The target was an HTH arsR-type domain-containing protein, possibly a single domain of it, with the sequence: MDMNYNKYDEDAEMLKALAHPVRLCIVNGLLGKGTCNVSFMQNCLGMPQSTVSQHLQKLRVAGIVKGERTGTEITYSVCNPKVEKILEILNT

The starting design was an 86-residue minibinder: MSPQLKDSIEVILSGFKKLFDKEVYEEVKDFLDNVDPEDKEMNQKLNEFAQIINFYMGGGELSEEEIKADFLKEFEKLKEYKKSKQ

In silico complex, binder last:
Amino acid sequence: MDMNYNKYDEDAEMLKALAHPVRLCIVNGLLGKGTCNVSFMQNCLGMPQSTVSQHLQKLRVAGIVKGERTGTEITYSVCNPKVEKILEILNT
Amino acid sequence: MSPQLKDSIEVILSGFKKLFDKEVYEEVKDFLDNVDPEDKEMNQKLNEFAQIINFYMGGGELSEEEIKADFLKEFEKLKEYKKSKQ
Repeated sequence: MDMNYNKYDEDAEMLKALAHPVRLCIVNGLLGKGTCNVSFMQNCLGMPQSTVSQHLQKLRVAGIVKGERTGTEITYSVCNPKVEKILEILNT
Repeated sequence: MSPQLKDSIEVILSGFKKLFDKEVYEEVKDFLDNVDPEDKEMNQKLNEFAQIINFYMGGGELSEEEIKADFLKEFEKLKEYKKSKQ
């Protein structure tokens, strides 16, 4: 048994970032839709841009989502294969 | 003032306060103080600008100089839009 727990640092941060109902909802929506812009998420969640952006930032720092800017539009997508599998399990 | 417009303005002012000197910050604040809260197209543009600011301030691939240049470029576009409405 490998007792070096430091190898779990990234997975632990990823799980911490997922441990929120709004962030789970965002990730599930992105997995279903493929990509989504911030304005669409604001409308779907009924939340201000700053609140949605704070959740997206936590997901982004944890390596779960990535953002891309095109002109004035910011779109996000899931970029972590483990997260897709986790959400599949949660949706059973 | 709508909660969405207030939120956008606060994000923009906070971003400019962190990155720019007082002269630039005061120019942006004066511009935002004088927007028509009933101009829905301007309100949408401010929401988009706030999203850009939050995107780059949250960490990123761009240098501070690139971020500052981008914020100024987007602010100039807002000023041009306002002039076009006169």

The site on the target combined helical residues (V38, S39, Q42, Q49, S50, S53, Q57, R60), strand residues (G67, E68, R69, I74, Y76) and loop residues (G46, M47, P48, G71, T72). The starting binder met it mainly with helix 3 and the following loop, joined by parts of helices 1 and 4. All structures and effects on binding described here came from computation, and none was measured. Each trial altered the best design so far, called the template, and was compared with it.

Trial 1 was Q4M/Q51R. Binder Q4, in helix 1, only grazed target Q42, whereas Q51, in helix 3, lay against target V38 and Q49 and hydrogen-bonded to S39 and Q42. The pair came out behind in the prediction. M4 reached target M47 and P48, and R51 kept the bond to Q42 but not the one to S39. Arginine may have fitted this polar spot less well than glutamine, although the two replacements were not separated.

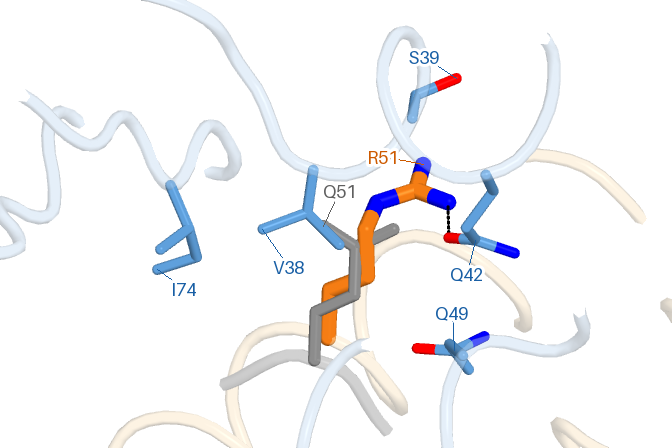
Q51R near target V38, S39, Q42, Q49 and I74, with the old side chain gray, the new one orange and target residues blue. These views use one predicted model apiece and draw its polar contacts as dashes; the description keeps to bonds found in a majority of the models.

Trial 2, A50Q, enlarged a helix 3 alanine that scarcely met target Q49. Predicted affinity fell sharply, and the binder could not be placed reliably on the target. There were thus no new contacts to inspect, but one possibility is that glutamine needed more room than the position offered.

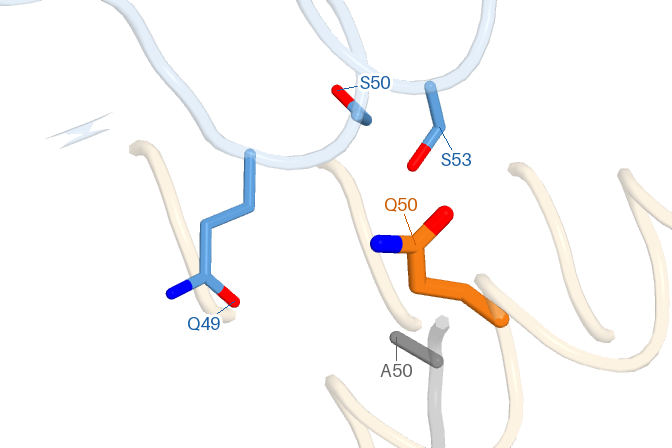
A50Q beside target Q49, S50 and S53.

In trial 3, G59W replaced a loop glycine whose backbone hydrogen-bonded to target R60. The modelled interaction got weaker. The tryptophan rested against R60, but the backbone bond was gone. Glycine allows backbone angles that other residues resist, so the loop may have needed it to present that bond.

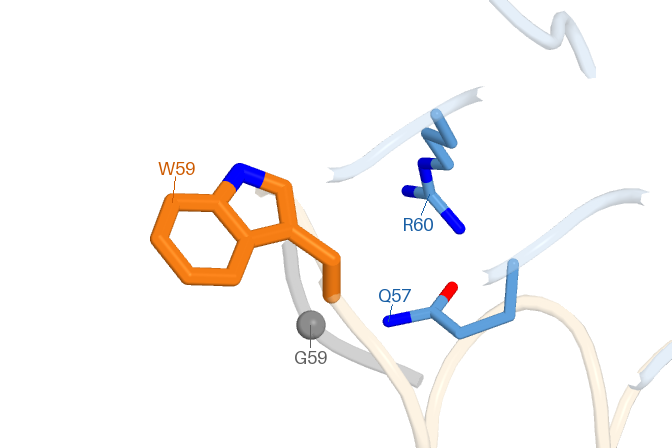
G59W with target Q57 and R60.

Trial 4 was D7E/A50L. Binder D7, in helix 1, sat against target P48 and S50 and hydrogen-bonded to both the side chain and backbone of S50, while A50 brushed target Q49. The variant scored far below the template and gave no dependable binding arrangement. A longer acid could have overshot S50, or leucine could have crowded the interface.

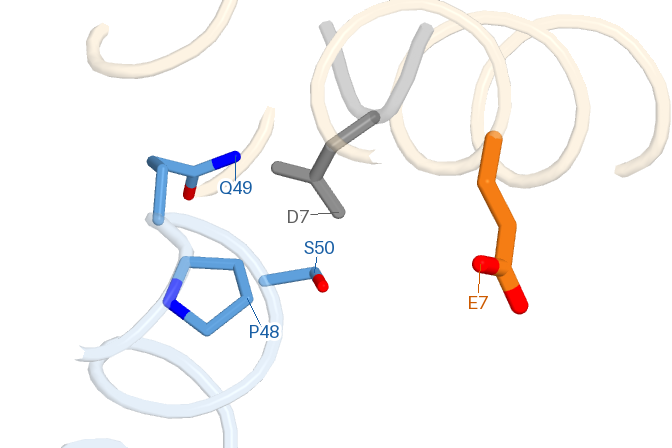
D7E laid onto the template's pose, near target P48, Q49 and S50.

Trial 5, A50T, made a smaller addition to the alanine bordering target Q49. It was computed to be strongly unfavorable, and the complex could not be modelled with confidence. Threonine branches close to the backbone and suits helices less well than alanine, so crowding and helix strain were both plausible.

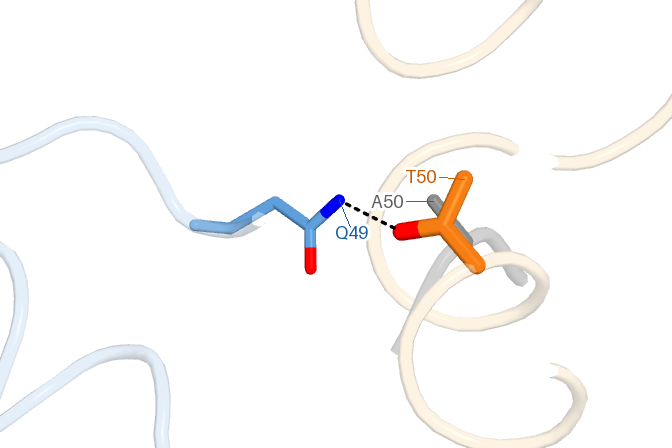
A50T next to target Q49.

Trial 6, I52D/F55D, put two acids into helix 3. Binder I52 had leaned on target R69 and T72, and F55 had covered target R60, G67 and I74, with its backbone bonded to R60. Predicted affinity dropped steeply, and no trustworthy pose emerged. Nearby arginines might seem to invite acids, but their long stems also offer nonpolar surface, which short, charged aspartates probably could not cover.

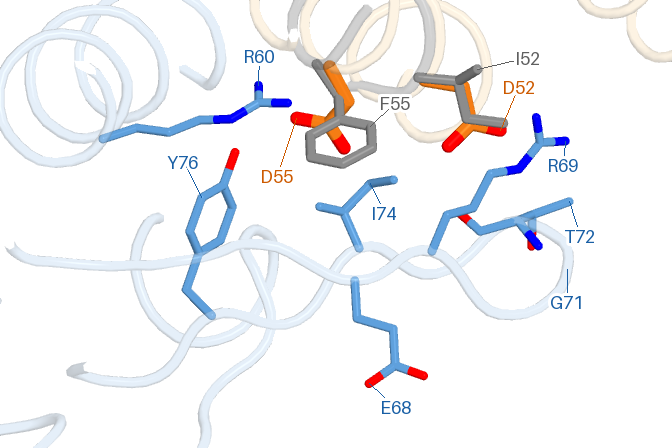
I52D/F55D laid onto the template's pose, among target R60, E68, R69, G71, T72, I74 and Y76.

Trial 7, D7Q/A50M, neutralized the aspartate bonded to target S50 and lengthened the alanine near target Q49. It came out far behind in the prediction, with the binder's placement uncertain. Because larger residues at binder position 50 had been enough to do this in trials 2 and 5, the result said little about D7.

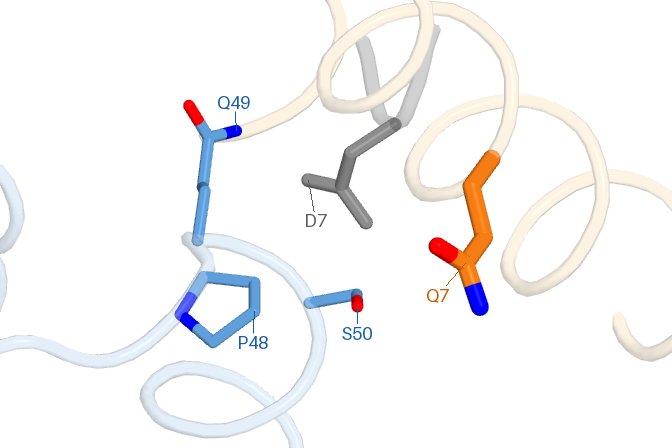
D7Q facing target P48, Q49 and S50.

Trial 8 was Y56E, at a helix 3 tyrosine that lay along target R69 and hydrogen-bonded to it. The modelled interaction got stronger, and this variant became the template. E56 formed a salt bridge with R69, and binder F55 now also pressed against that arginine. The acid likely supplied charge pairing while the neighboring ring took over some nonpolar contact.

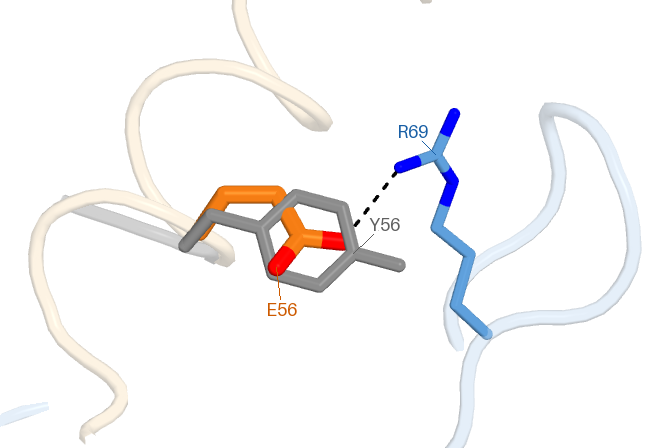
Y56E opposite target R69.

Trial 9 was Q4Y/E74Q. In the template, binder Q4 had no persistent partner on the target, and E74, in helix 4, formed a salt bridge with target R69. Predicted affinity rose, and both replacements were carried forward. Y4 settled onto target M47 and P48, while Q74 only skimmed R69 and T72. Aromatic rings pack well on proline, and the lost bridge may have been dispensable with binder E56 and D70 near R69, but neither replacement was tested alone.

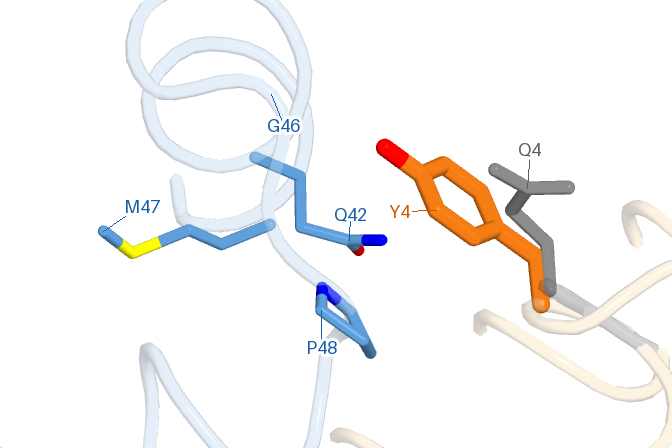
Q4Y with target Q42, G46, M47 and P48.

Trial 10, F55Y, added a hydroxyl to the ring that contacted target R60, G67, E68, R69 and I74. The prediction was essentially unchanged, so the template kept F55. Y55 hydrogen-bonded to the backbone of target G67 and touched Y76 in place of E68. The new bond may only have repaid the cost of taking the hydroxyl out of water.

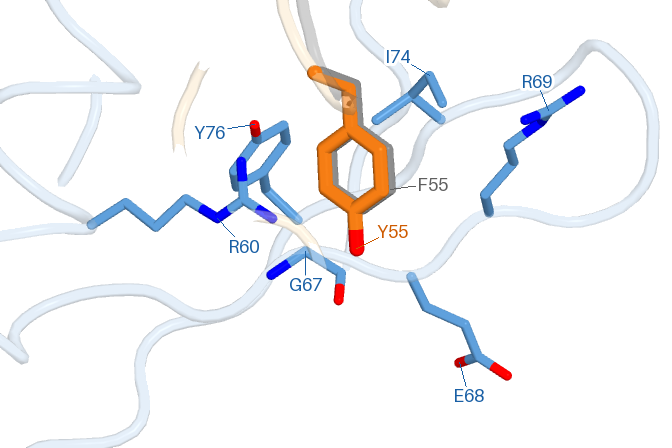
F55Y among target R60, G67, E68, R69, I74 and Y76.

In trial 11, E56D shortened the acid paired with target R69. This was computed to be unfavorable. D56 still made the salt bridge, but the backbone of binder G59 lost its bond to target R60. Reach apparently mattered as well as charge, perhaps because the shorter side chain required a shift of the helix end.

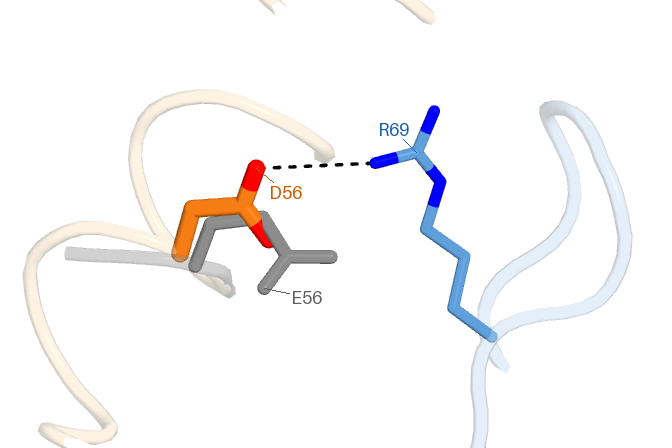
E56D alongside target R69.

Trial 12, I52E, replaced the isoleucine resting on target R69 and T72. The variant scored far below the template, with no reliable model of the complex. Glutamate had suited binder position 56, beside the same arginine, but position 52 seemed to need nonpolar packing and may have buried the charge. That reading also fitted trial 6.

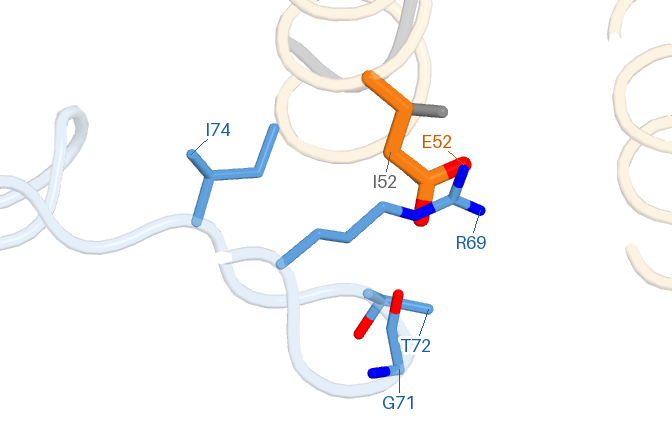
I52E near target R69, G71, T72 and I74.

Trial 13 was N47E, at a helix 3 asparagine that hydrogen-bonded to target Q42. Predicted affinity fell. E47 bonded through its backbone to target Q49 instead, and binder N54 gained a bond to target S53. These additions apparently did not make up for losing the neutral amide's link to Q42.

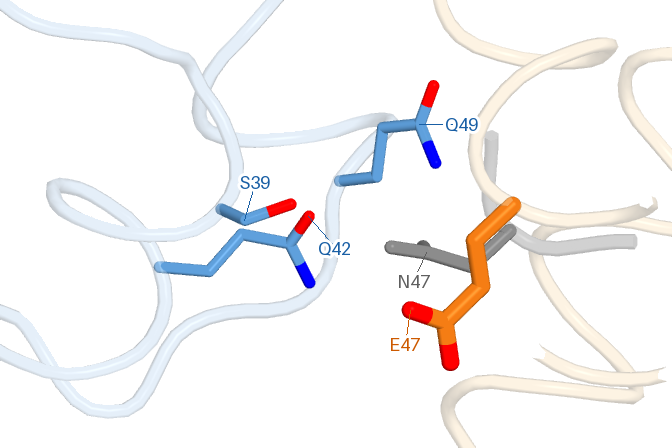
N47E with target S39, Q42 and Q49.

Trial 14, V11T, changed a helix 1 valine in marginal contact with target Q49 and S50. It came out ahead in the prediction and became the template. T11 hydrogen-bonded to target Q49, as binder D7 now did too, and binder A50 closed against the same glutamine. Threonine has nearly the shape of valine, so it probably added a polar partner without demanding space.

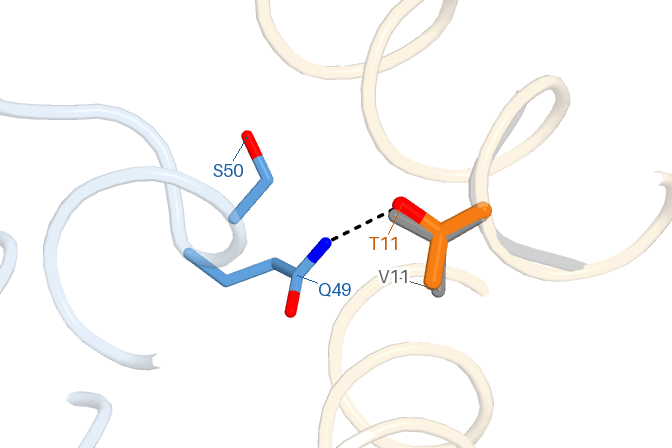
V11T beside target Q49 and S50.

Trial 15 was F55I/G60E. Binder F55 spanned target R60, G67, E68, R69 and I74, while loop residue G60 hardly reached R60. The modelled interaction got much weaker. I55 retained only target G67 and I74, and E60 found no lasting partner. Binder Q51 also lost its bond to target Q42 and its packing against Q49, though N54 gained a bond to target S53. Removal of the broad ring was a plausible cause, but losing the loop glycine could have contributed.

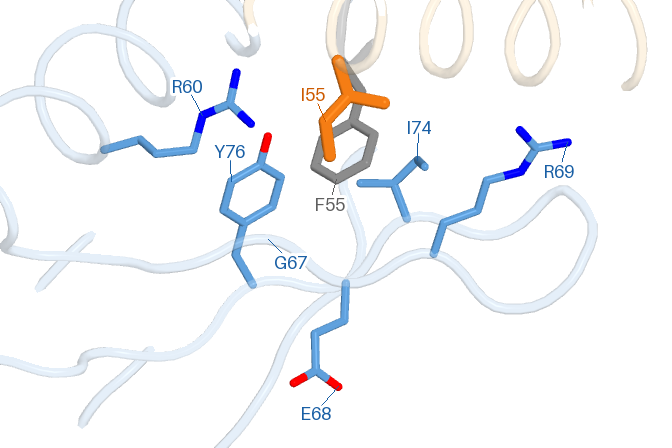
F55I among target R60, G67, E68, R69, I74 and Y76.

In trial 16, N47S shortened the asparagine that bonded to target Q42 and by now also lay against Q49. The variant scored below the template. S47 was left with only a faint contact to Q42. Binder Q51 lost its own bond to Q42, A50 its packing against target Q49, and Y4 its bond to the backbone of target M47. Together with trial 13, this suggested that asparagine had the length and polarity to keep this region aligned.

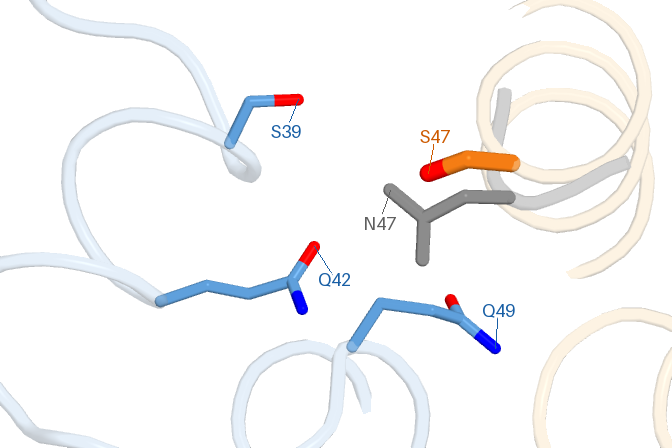
N47S near target S39, Q42 and Q49.

Trial 17 was Q51W/E56Y. Binder Q51 contacted target V38 and Q49 and bonded to S39 and Q42, and E56 paired with target R69. The combination was computed to be unfavorable. W51 extended to target V52, S53 and L56 but lost the S39 bond, and Y56 exchanged the salt bridge for packing and a hydrogen bond. Binder G58 gained a backbone bond to target R60, but F55 no longer packed there, and binder E48 and I52 came off target T72. Undoing trial 8 probably cost something, so the tryptophan's own effect remained unclear.

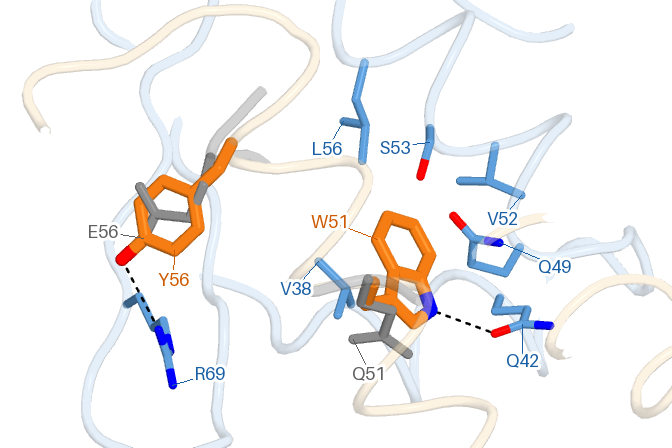
Q51W/E56Y with target V38, Q42, Q49, V52, S53, L56 and R69.

The best design overall was the template from trial 14, carrying Q4Y/V11T/Y56E/E74Q. It came out far ahead of the starting design in the prediction, with a confidently modelled interface.

Its sequence was: MSPYLKDSIETILSGFKKLFDKEVYEEVKDFLDNVDPEDKEMNQKLNEFAQIINFEMGGGELSEEEIKADFLKQFEKLKEYKKSKQ

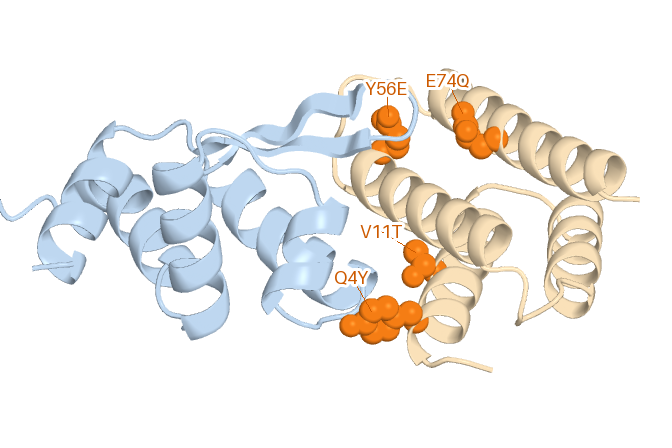
The whole final complex, with the target pale blue, the binder pale orange and the side chains that differ from the start as orange spheres.

The predictions favored a binder whose helix 3 carried the interface with two kinds of chemistry. Neutral amides at binder N47, Q51 and N54 hydrogen-bonded to the patch formed by target S39, Q42 and Q49. A nonpolar I52 and an aromatic ring at position 55, either phenylalanine or tyrosine, covered the surface around target R60, R69, T72 and I74. Beside them, glutamate at binder position 56 paired with target R69, as did binder D70. Helix 1 completed the favored interface with a small hydroxyl-bearing residue at position 11 for target Q49, an aspartate at 7 bonded to target Q49 and S50, and a tyrosine at 4 that lay on target M47 and P48 and bonded to the backbone of G46 and M47.

The predictions disfavored enlarging binder A50, putting an acid at 52, exchanging N47 for glutamate or serine, shortening E56 and placing a bulky residue at G59. Variants without the ring at 55 or the glutamine at 51 also fell behind, though always in the company of another replacement. New contacts tended to be favored when they matched the local chemistry and left the surrounding hydrogen bonds and packing in place.